Mutating an antibody against a bacterial ribosome-associated protein

Our target was a ribosome-associated protein from bacteria, possibly a single domain of it.

Its sequence: MPPRSPIPQPVIVRAVPIELCQFLKFGGLTGTGGEAKQVISQGLVTLNGTVETQKRKKLLAGDQVTYDGKTLVVALA

The starting antibody Fv: VH: QVQLVQSGAEVKKPGASVKVSCKASGYTFTDNDLNWMRQAPGQGLEWMGWIDPSNGEKTYADKFQGRVTFTLDTSISTAYMELSRLRSDDTAVYYCAREEDEETWSDIIDIWGQGTLVTVSS VL: DVVMTQSPLSLPVTLGQPASISCRSSQSLILIEDLTFLHWYLQKPGQSPQLLIYEVSNRYSGVPDRFSGSGSGTDFTLKISRVEAEDVGVYYCMQNLQTPYTFGQGTKLEIK

Computed backbone of the complex, before any changes:
Amino acid sequence: MPPRSPIPQPVIVRAVPIELCQFLKFGGLTGTGGEAKQVISQGLVTLNGTVETQKRKKLLAGDQVTYDGKTLVVALA
Amino acid sequence: QVQLVQSGAEVKKPGASVKVSCKASGYTFTDNDLNWMRQAPGQGLEWMGWIDPSNGEKTYADKFQGRVTFTLDTSISTAYMELSRLRSDDTAVYYCAREEDEETWSDIIDIWGQGTLVTVSS
Amino acid sequence: DVVMTQSPLSLPVTLGQPASISCRSSQSLILIEDLTFLHWYLQKPGQSPQLLIYEVSNRYSGVPDRFSGSGSGTDFTLKISRVEAEDVGVYYCMQNLQTPYTFGQGTKLEIK
């Protein structure tokens, strides 16, 4: 069934760039940095619709990260 | 106990290369990123870059881009830093250091090697 | 690059007296909410640096409670409530929010 809201949820950061693994951890998609690094390396994370395996990939405002059916967007304060 | 043990002091001539080793023990080598720093005599600390031992992902500080190479031998839990085309102002103590990423939010650098003095002189 | 500026650069202190070291960053070190990427290291004579305080105010394991850190997005302070002989060395603030990671110039603490 289609999701109720496909709109990415903003995560407000005060600085960019932010690393992909930091963003997963701080956005609540993973519980630890180690978990974030593991799921990224396994190809389970997409950045702007494309699988990303570089755990320390630099993200900018507007970048969208999807893991486990949830999509977050980097929102610069 | 977590430990990083570096290779011994080196004396080099200008134009040569140096390769410093950093052997890890007391933890799983591939779990944590490693950073390289240097400290010229009487000076402060300068960051050179990091490497991820699990996959070889790395970043070099722009100042060292083109002269520095980070490599790994995971079979012996060892990282290497090679600096080429040495100059007298490359004389420094070189450090490897581990990032901690389970207990802190900021992935702090918590454990340092003992340092390796590299002297570049004519 | 984020510039880290310490003061004073030389800090002679009488044994048993308090000490205070200031660190200022050229831009905010806050990433998200209150998480701030500012840390303090001590390099004792002849030794490698050792972590004292991480994320502004958290003492690293084994660090005595006479050490405390405080500050906000660009202005930070390390305090020692009563200086002991083992506290001699060079203190560095450090940021790892953005590459290149950068250190302050160092504050040399000496017993006078």
């Amino acid at each position: 069934m289609p999701p109720r809201s496909p709109i990415p949820q903003p995560v407000i950061v005060r600085a960019v760039p932010i690393e992909l693994c930091q963003f997963l951890k701080f956005g609540g998609l993973t519980g630890t940095g180690g978990e974030a690094k593991q799921v990224i390396s396994q190809g389970l994370v997409t950045l702007n619709g494309t699988v990303e395996t570089q755990k320390r990939k630099k993200l900018l405002a507007g970048d969208q990260v999807t893991y486990d059916g949830k999509t977050l967007v980097v929102a610069l304060a | 106990q977590v430990q990083l043990v570096q290779s011994g002091a080196e004396v080099k001539k200008p134009g040569a290369s140096v390769k410093v080793s950093c052997k890890a023990s007391g933890y799983t080598f591939t779990d944590n990123d490693l950073n390289w720093m240097r400290q010229a005599p009487g000076q402060g600390l300068e960051w050179m870059g990091w490497i991820d031992p699990s996959n070889g992902e790395k970043t070099y500080a722009d100042k060292f881009q083109g002269r520095v190479t980070f490599t790994l031998d995971t079979s012996i839990s060892t990282a290497y830093m090679e600096l080429s085309r040495l100059r007298s102002d490359d004389t420094a103590v070189y450090y490897c250091a581990r990032e901690e990423d389970e207990e802190t939010w900021s992935d702090i650098i918590d454990i340092w090697g003992q340092g390796t003095l590299v002297t570049v002189s004519s | 690059d984020v510039v880290m500026t310490q003061s004073p650069l030389s800090l002679p202190v009488t044994l048993g007296q308090p000490a205070s070291i200031s660190c200022r960053s050229s831009q905010s070190l806050i990433l998200i909410e209150d998480l701030t990427f500012l840390h303090w290291y001590l390099q004792k004579p002849g030794q490698s640096p050792q972590l004292l305080i991480y994320e502004v105010s958290n003492r690293y394991s084994g660090v005595p409670d006479r050490f405390s850190g405080s500050g906000s997005g660009t202005d930070f302070t390390l305090k020692i409530s009563r200086v002991e002989a083992e506290d001699v060395g060079v203190y560095y603030c450090m940021q790892n929010l953005q590459t290149p990671y950068t250190f302050g110039q160092g504050t040399k603490l000496e017993i006078k």

The site on the target ran from a strand, V11 to V13, through a loop, R14 to E19, onto a helical surface bearing Q22, K25, F26 and K37. It also took in a basic loop containing K55, R56 and K58. Numbering is sequential along each chain and follows no antibody scheme.

Every structure and outcome here was predicted by computation, and none came from an assay. Each candidate was built on, and compared with, the best design so far, called the parent.

1. Heavy-chain W105L left predicted binding about the same, so the parent stayed. The tryptophan had rested against target K25 and F26, with a backbone hydrogen bond to K25. Leucine kept only the F26 contact, suggesting that the large ring was dispensable.

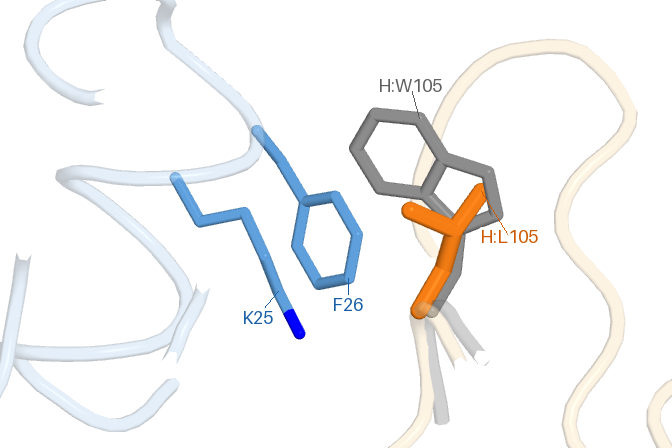
Heavy-chain W105L beside target K25 and F26, with the old side chain gray, the new one orange and target residues blue. These views use one predicted model apiece and draw its polar contacts as dashes; some don't hold up in repeat predictions, and the text doesn't count them.

2. Heavy-chain W50Y with light-chain F37I was neutral in the calculation and was not kept. Tyrosine lay against target R56 as tryptophan had, while isoleucine gave up the phenylalanine's contact with target F26. Several heavy-chain contacts rearranged elsewhere, so gains may have offset losses.

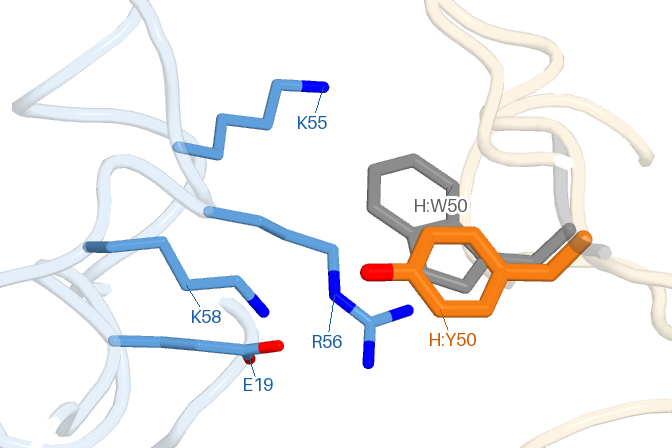
Heavy-chain W50Y with target E19, K55, R56 and K58.

3. Light-chain I32E was predicted to bind more weakly and was dropped. Isoleucine had packed against target F26, and a carboxylate is probably a poor partner for that nonpolar ring. The model could not place this candidate reliably, so its new contacts were unknown.

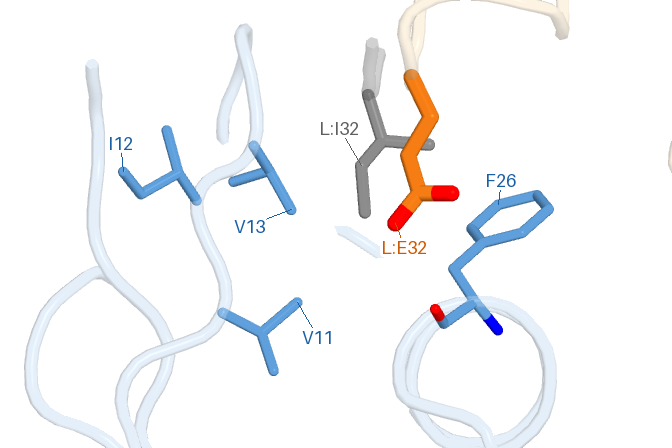
Light-chain I32E near target V11, I12, V13 and F26.

4. Heavy-chain D107N was favored by the calculation and became the parent. Aspartate had formed a salt bridge with target K25; asparagine instead hydrogen-bonded to target E19. A neutral amide can donate a hydrogen bond to an acid that aspartate would repel. That may have outweighed the packing lost elsewhere, including that of light-chain L31 and F37 against target F26.

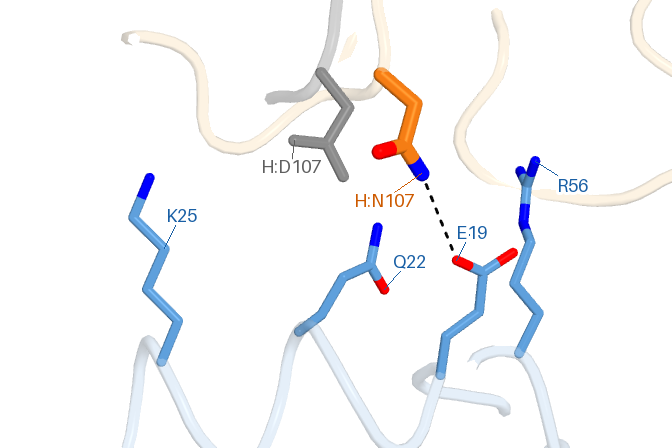
Heavy-chain D107N among target E19, Q22, K25 and R56.

5. Heavy-chain N32H with light-chain T99D had a positive predicted effect, and both were carried forward. At light-chain 99, a hydrogen bond to target K58 became a salt bridge, whereas neither residue at heavy-chain 32 steadily touched the target. The charge pair was the likelier explanation, but the mutations were never tested separately.

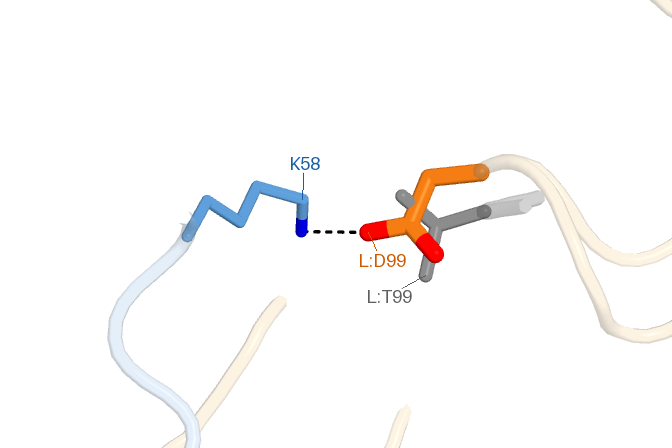
Light-chain T99D and target K58.

6. Heavy-chain E57D made little difference to predicted affinity, and the parent stood. Both acids leaned against target Q54, so the shorter side chain apparently still reached far enough.

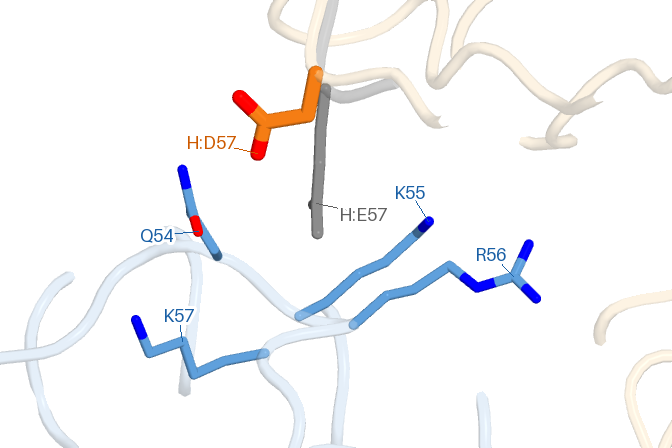
Heavy-chain E57D alongside target Q54, K55, R56 and K57.

7. Light-chain I30L was expected to reduce affinity and was set aside. Leucine met target R14 just as isoleucine had, so the contacts did not explain the result. The two isomers branch at different carbons, which might have affected the fit.

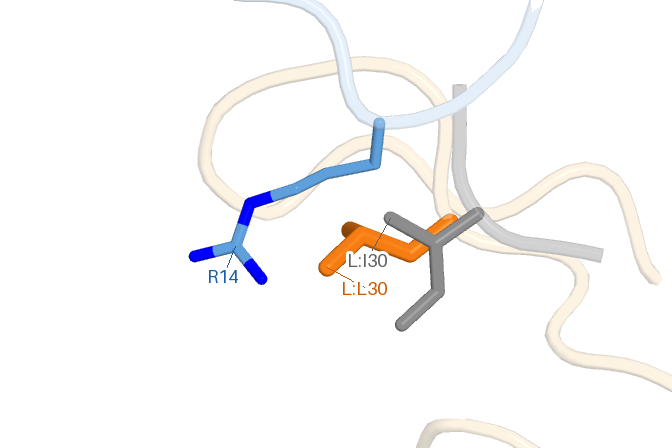
Light-chain I30L next to target R14.

8. Light-chain L31R/F37L was disfavored by the calculation and went no further. Arginine kept the backbone pairing with target R14 and the contact with I18, but traded packing on A15 for hydrogen bonds to the backbone of A15 and P17. Light-chain 37 lost a glancing contact with target Q22. The added hydrogen bonds were apparently insufficient, though either mutation could have caused the decline.

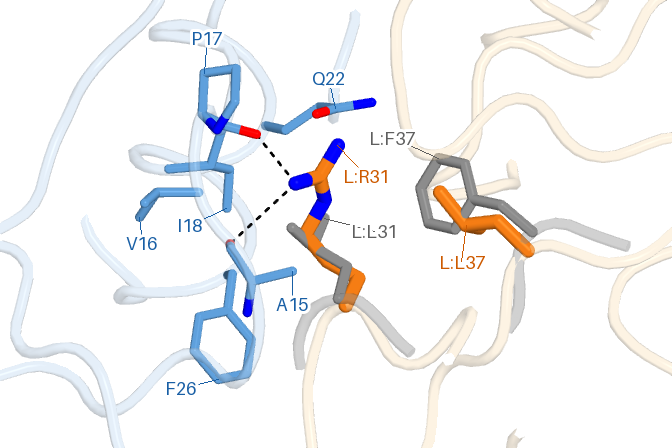
Light-chain L31R/F37L with target A15 to I18, Q22 and F26.

9. Heavy-chain N107D with light-chain Q98H was far less likely to bind, by the model, and was discarded. Restoring aspartate put a negative charge beside target E19, where there had been a hydrogen bond. Histidine lost the glutamine's hydrogen bond to the target V16 backbone and only grazed A15. Candidate 4 suggested that the reversal was costly, but the histidine's share was unresolved.

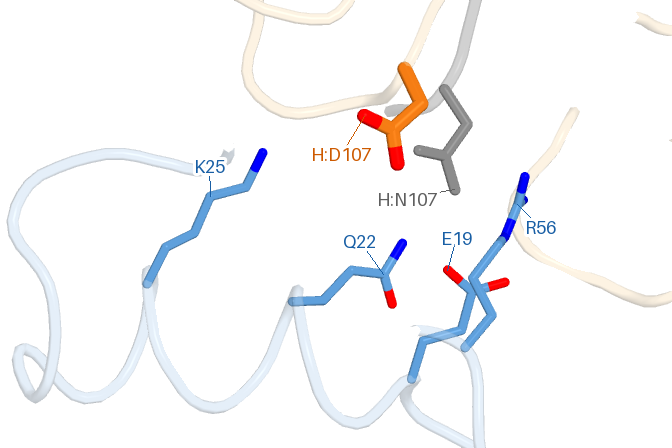
Heavy-chain N107D among target E19, Q22, K25 and R56.

10. For light-chain I30V/I32G, the predicted effect was negative, and the parent remained. Valine still lay against target R14, but glycine scarcely reached target F26, which isoleucine had packed against. Lost nonpolar contact or a looser loop could have been responsible, although a cost from the valine could not be excluded.

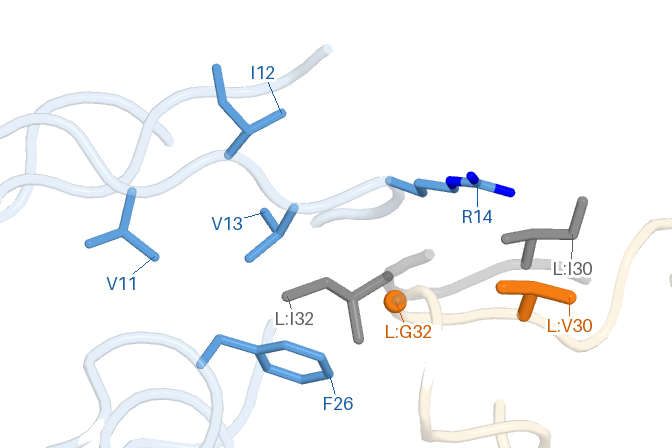
Light-chain I30V/I32G near target V11 to R14 and F26.

11. Light-chain Q98I was predicted to bind more weakly and was not retained. Glutamine had hydrogen-bonded to the backbone of target V16. Isoleucine, with no polar group on its side chain, found no lasting contact. As a single mutation, it gave more direct evidence that this hydrogen bond mattered.

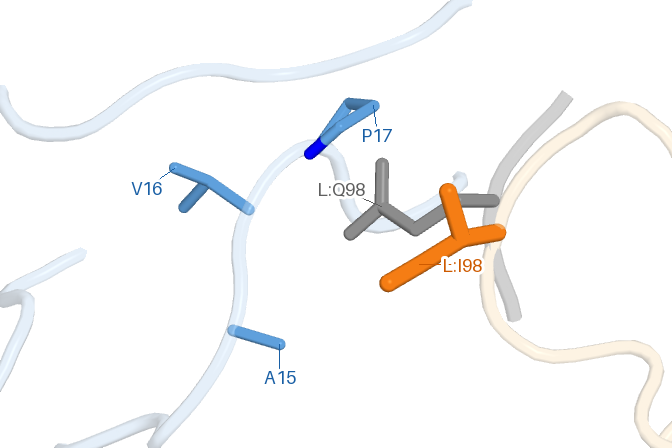
Light-chain Q98I beside target A15, V16 and P17.

12. Light-chain I32V/Q98W was less likely to bind, by the model, and was dropped. Valine kept the contact with target F26 and added V13, while tryptophan settled against target A15 and gave up the V16 hydrogen bond. As with histidine and isoleucine at light-chain 98, losing that bond accompanied a decline, though the valine's effect was not isolated.

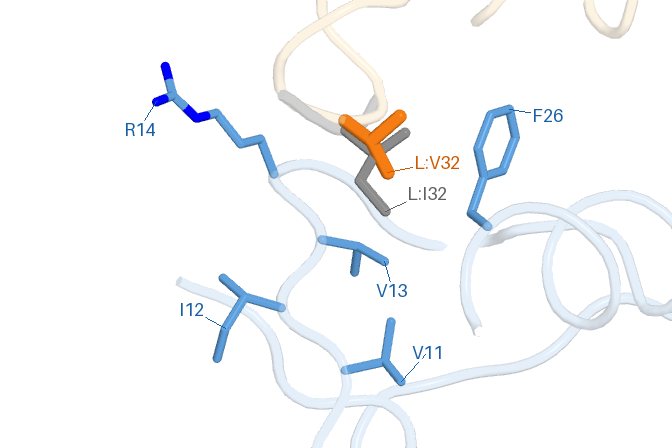
Light-chain I32V with target V11 to R14 and F26.

13. Heavy-chain W105L, now made on the current parent, was predicted to bind more tightly and became the new parent. Tryptophan had lain against target K25 and F26. Leucine nestled among target C21, Q22, K25 and G33, and its backbone hydrogen-bonded to Q22. The same mutation had been neutral in candidate 1, so the mutations adopted since then may have let the smaller residue sit differently against the helices.

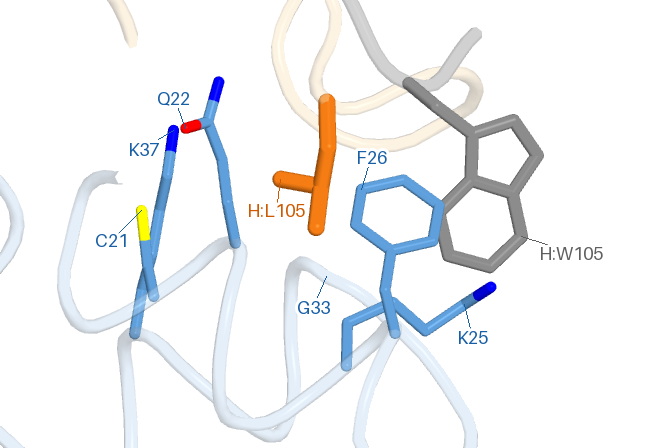
Heavy-chain W105L amid target C21, Q22, K25, F26, G33 and K37.

14. Heavy-chain W50Q/E99W was strongly disfavored by the calculation and was discarded. Both original residues had engaged target R56. Glutamine lost the ring's packing, and the new tryptophan offered packing in place of a salt bridge. Heavy-chain E57 also lost its hydrogen bonds to the target K55 and R56 backbone. The network around R56 seemed important, but neither mutation could be blamed alone.

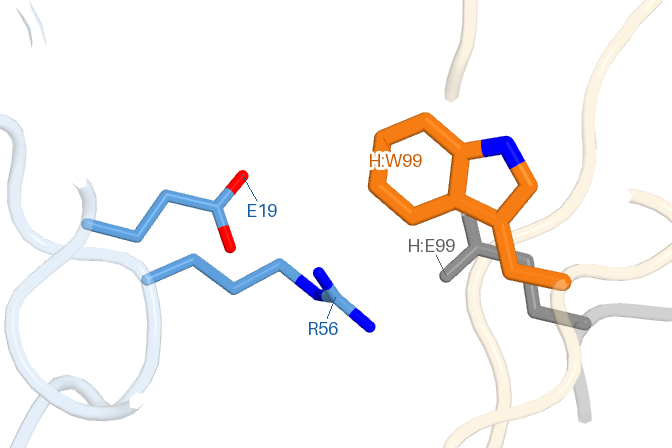
Heavy-chain E99W near target E19 and R56.

15. With heavy-chain D52G, expected affinity was essentially unchanged, so the parent was kept. Glycine removed a salt bridge to target K55 and supplied no stable contact in its place. That bridge apparently added little, as can happen when water competes for both charges.

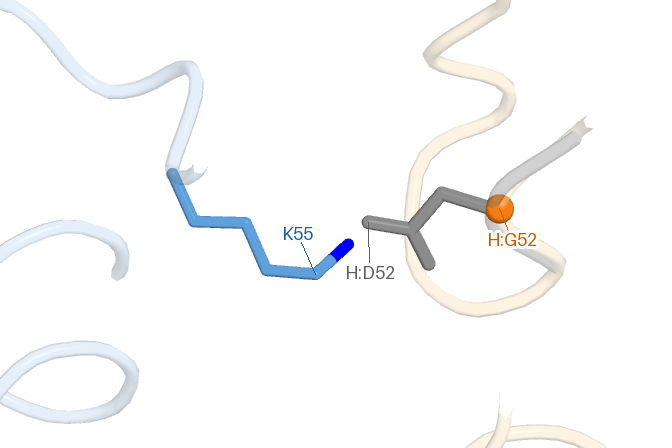
Heavy-chain D52G and target K55.

16. Light-chain L31T/F37N had a large negative predicted effect and was not adopted. Threonine preserved the leucine's contacts with target R14 and I18, and asparagine lost only a faint touch on target Q22. Elsewhere, however, light-chain L97 left target A15, and light-chain Q98 lost its bond to target V16. The pair may therefore have acted indirectly, by unsettling the neighboring light-chain loop.

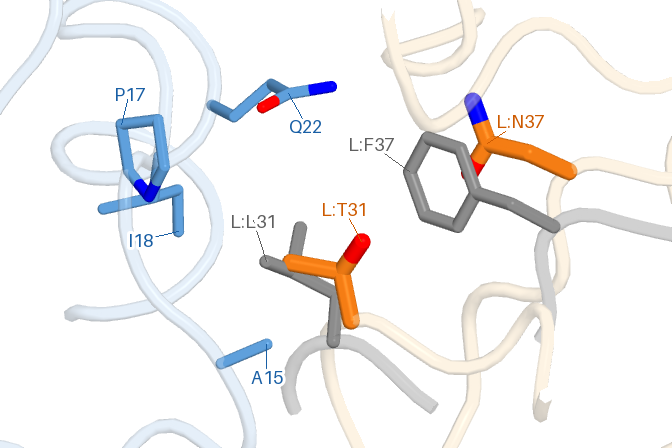
Light-chain L31T/F37N with target A15, P17, I18 and Q22.

The best design overall was candidate 13, carrying heavy-chain N32H/W105L/D107N and light-chain T99D. The calculation favored it by a wide margin over the start, and its interface was predicted with confidence.

Its sequence: VH: QVQLVQSGAEVKKPGASVKVSCKASGYTFTDHDLNWMRQAPGQGLEWMGWIDPSNGEKTYADKFQGRVTFTLDTSISTAYMELSRLRSDDTAVYYCAREEDEETLSNIIDIWGQGTLVTVSS VL: DVVMTQSPLSLPVTLGQPASISCRSSQSLILIEDLTFLHWYLQKPGQSPQLLIYEVSNRYSGVPDRFSGSGSGTDFTLKISRVEAEDVGVYYCMQNLQDPYTFGQGTKLEIK

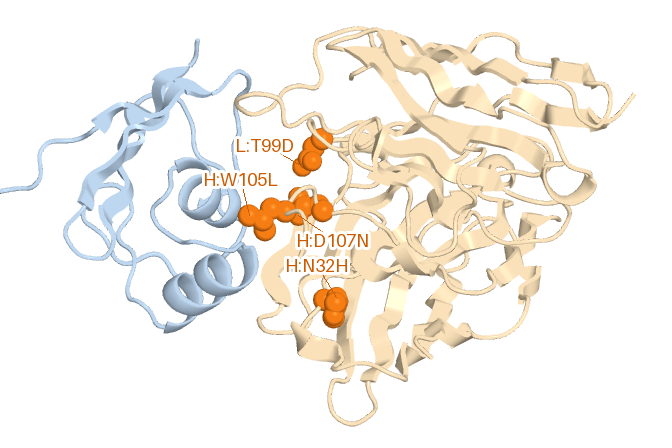
The final complex, with the target pale blue, the antibody pale orange and side chains that differ from the start as orange spheres.

So what did this target want from a binder? At its basic loop, the predictions favored acids and an aromatic ring: heavy-chain D33, E99 and W50 around target R56, and probably light-chain D99 opposite target K58. Near target E19, they preferred a neutral amide at heavy-chain 107.

They also favored nonpolar side chains of particular shapes: isoleucines at light-chain 30 and 32 against target R14 and F26, and, with the other mutations present, leucine at heavy-chain 105 against the helices. Light-chain L31 and Q98 held the target's backbone, the latter through a glutamine side chain. Heavy-chain 52 tolerated glycine, and heavy-chain 57 a shorter acid.

The predictions argued against placing an acid beside target E19 or F26, giving up the hydrogen bond to target V16, or jointly replacing heavy-chain W50 and E99 or light-chain L31 and F37.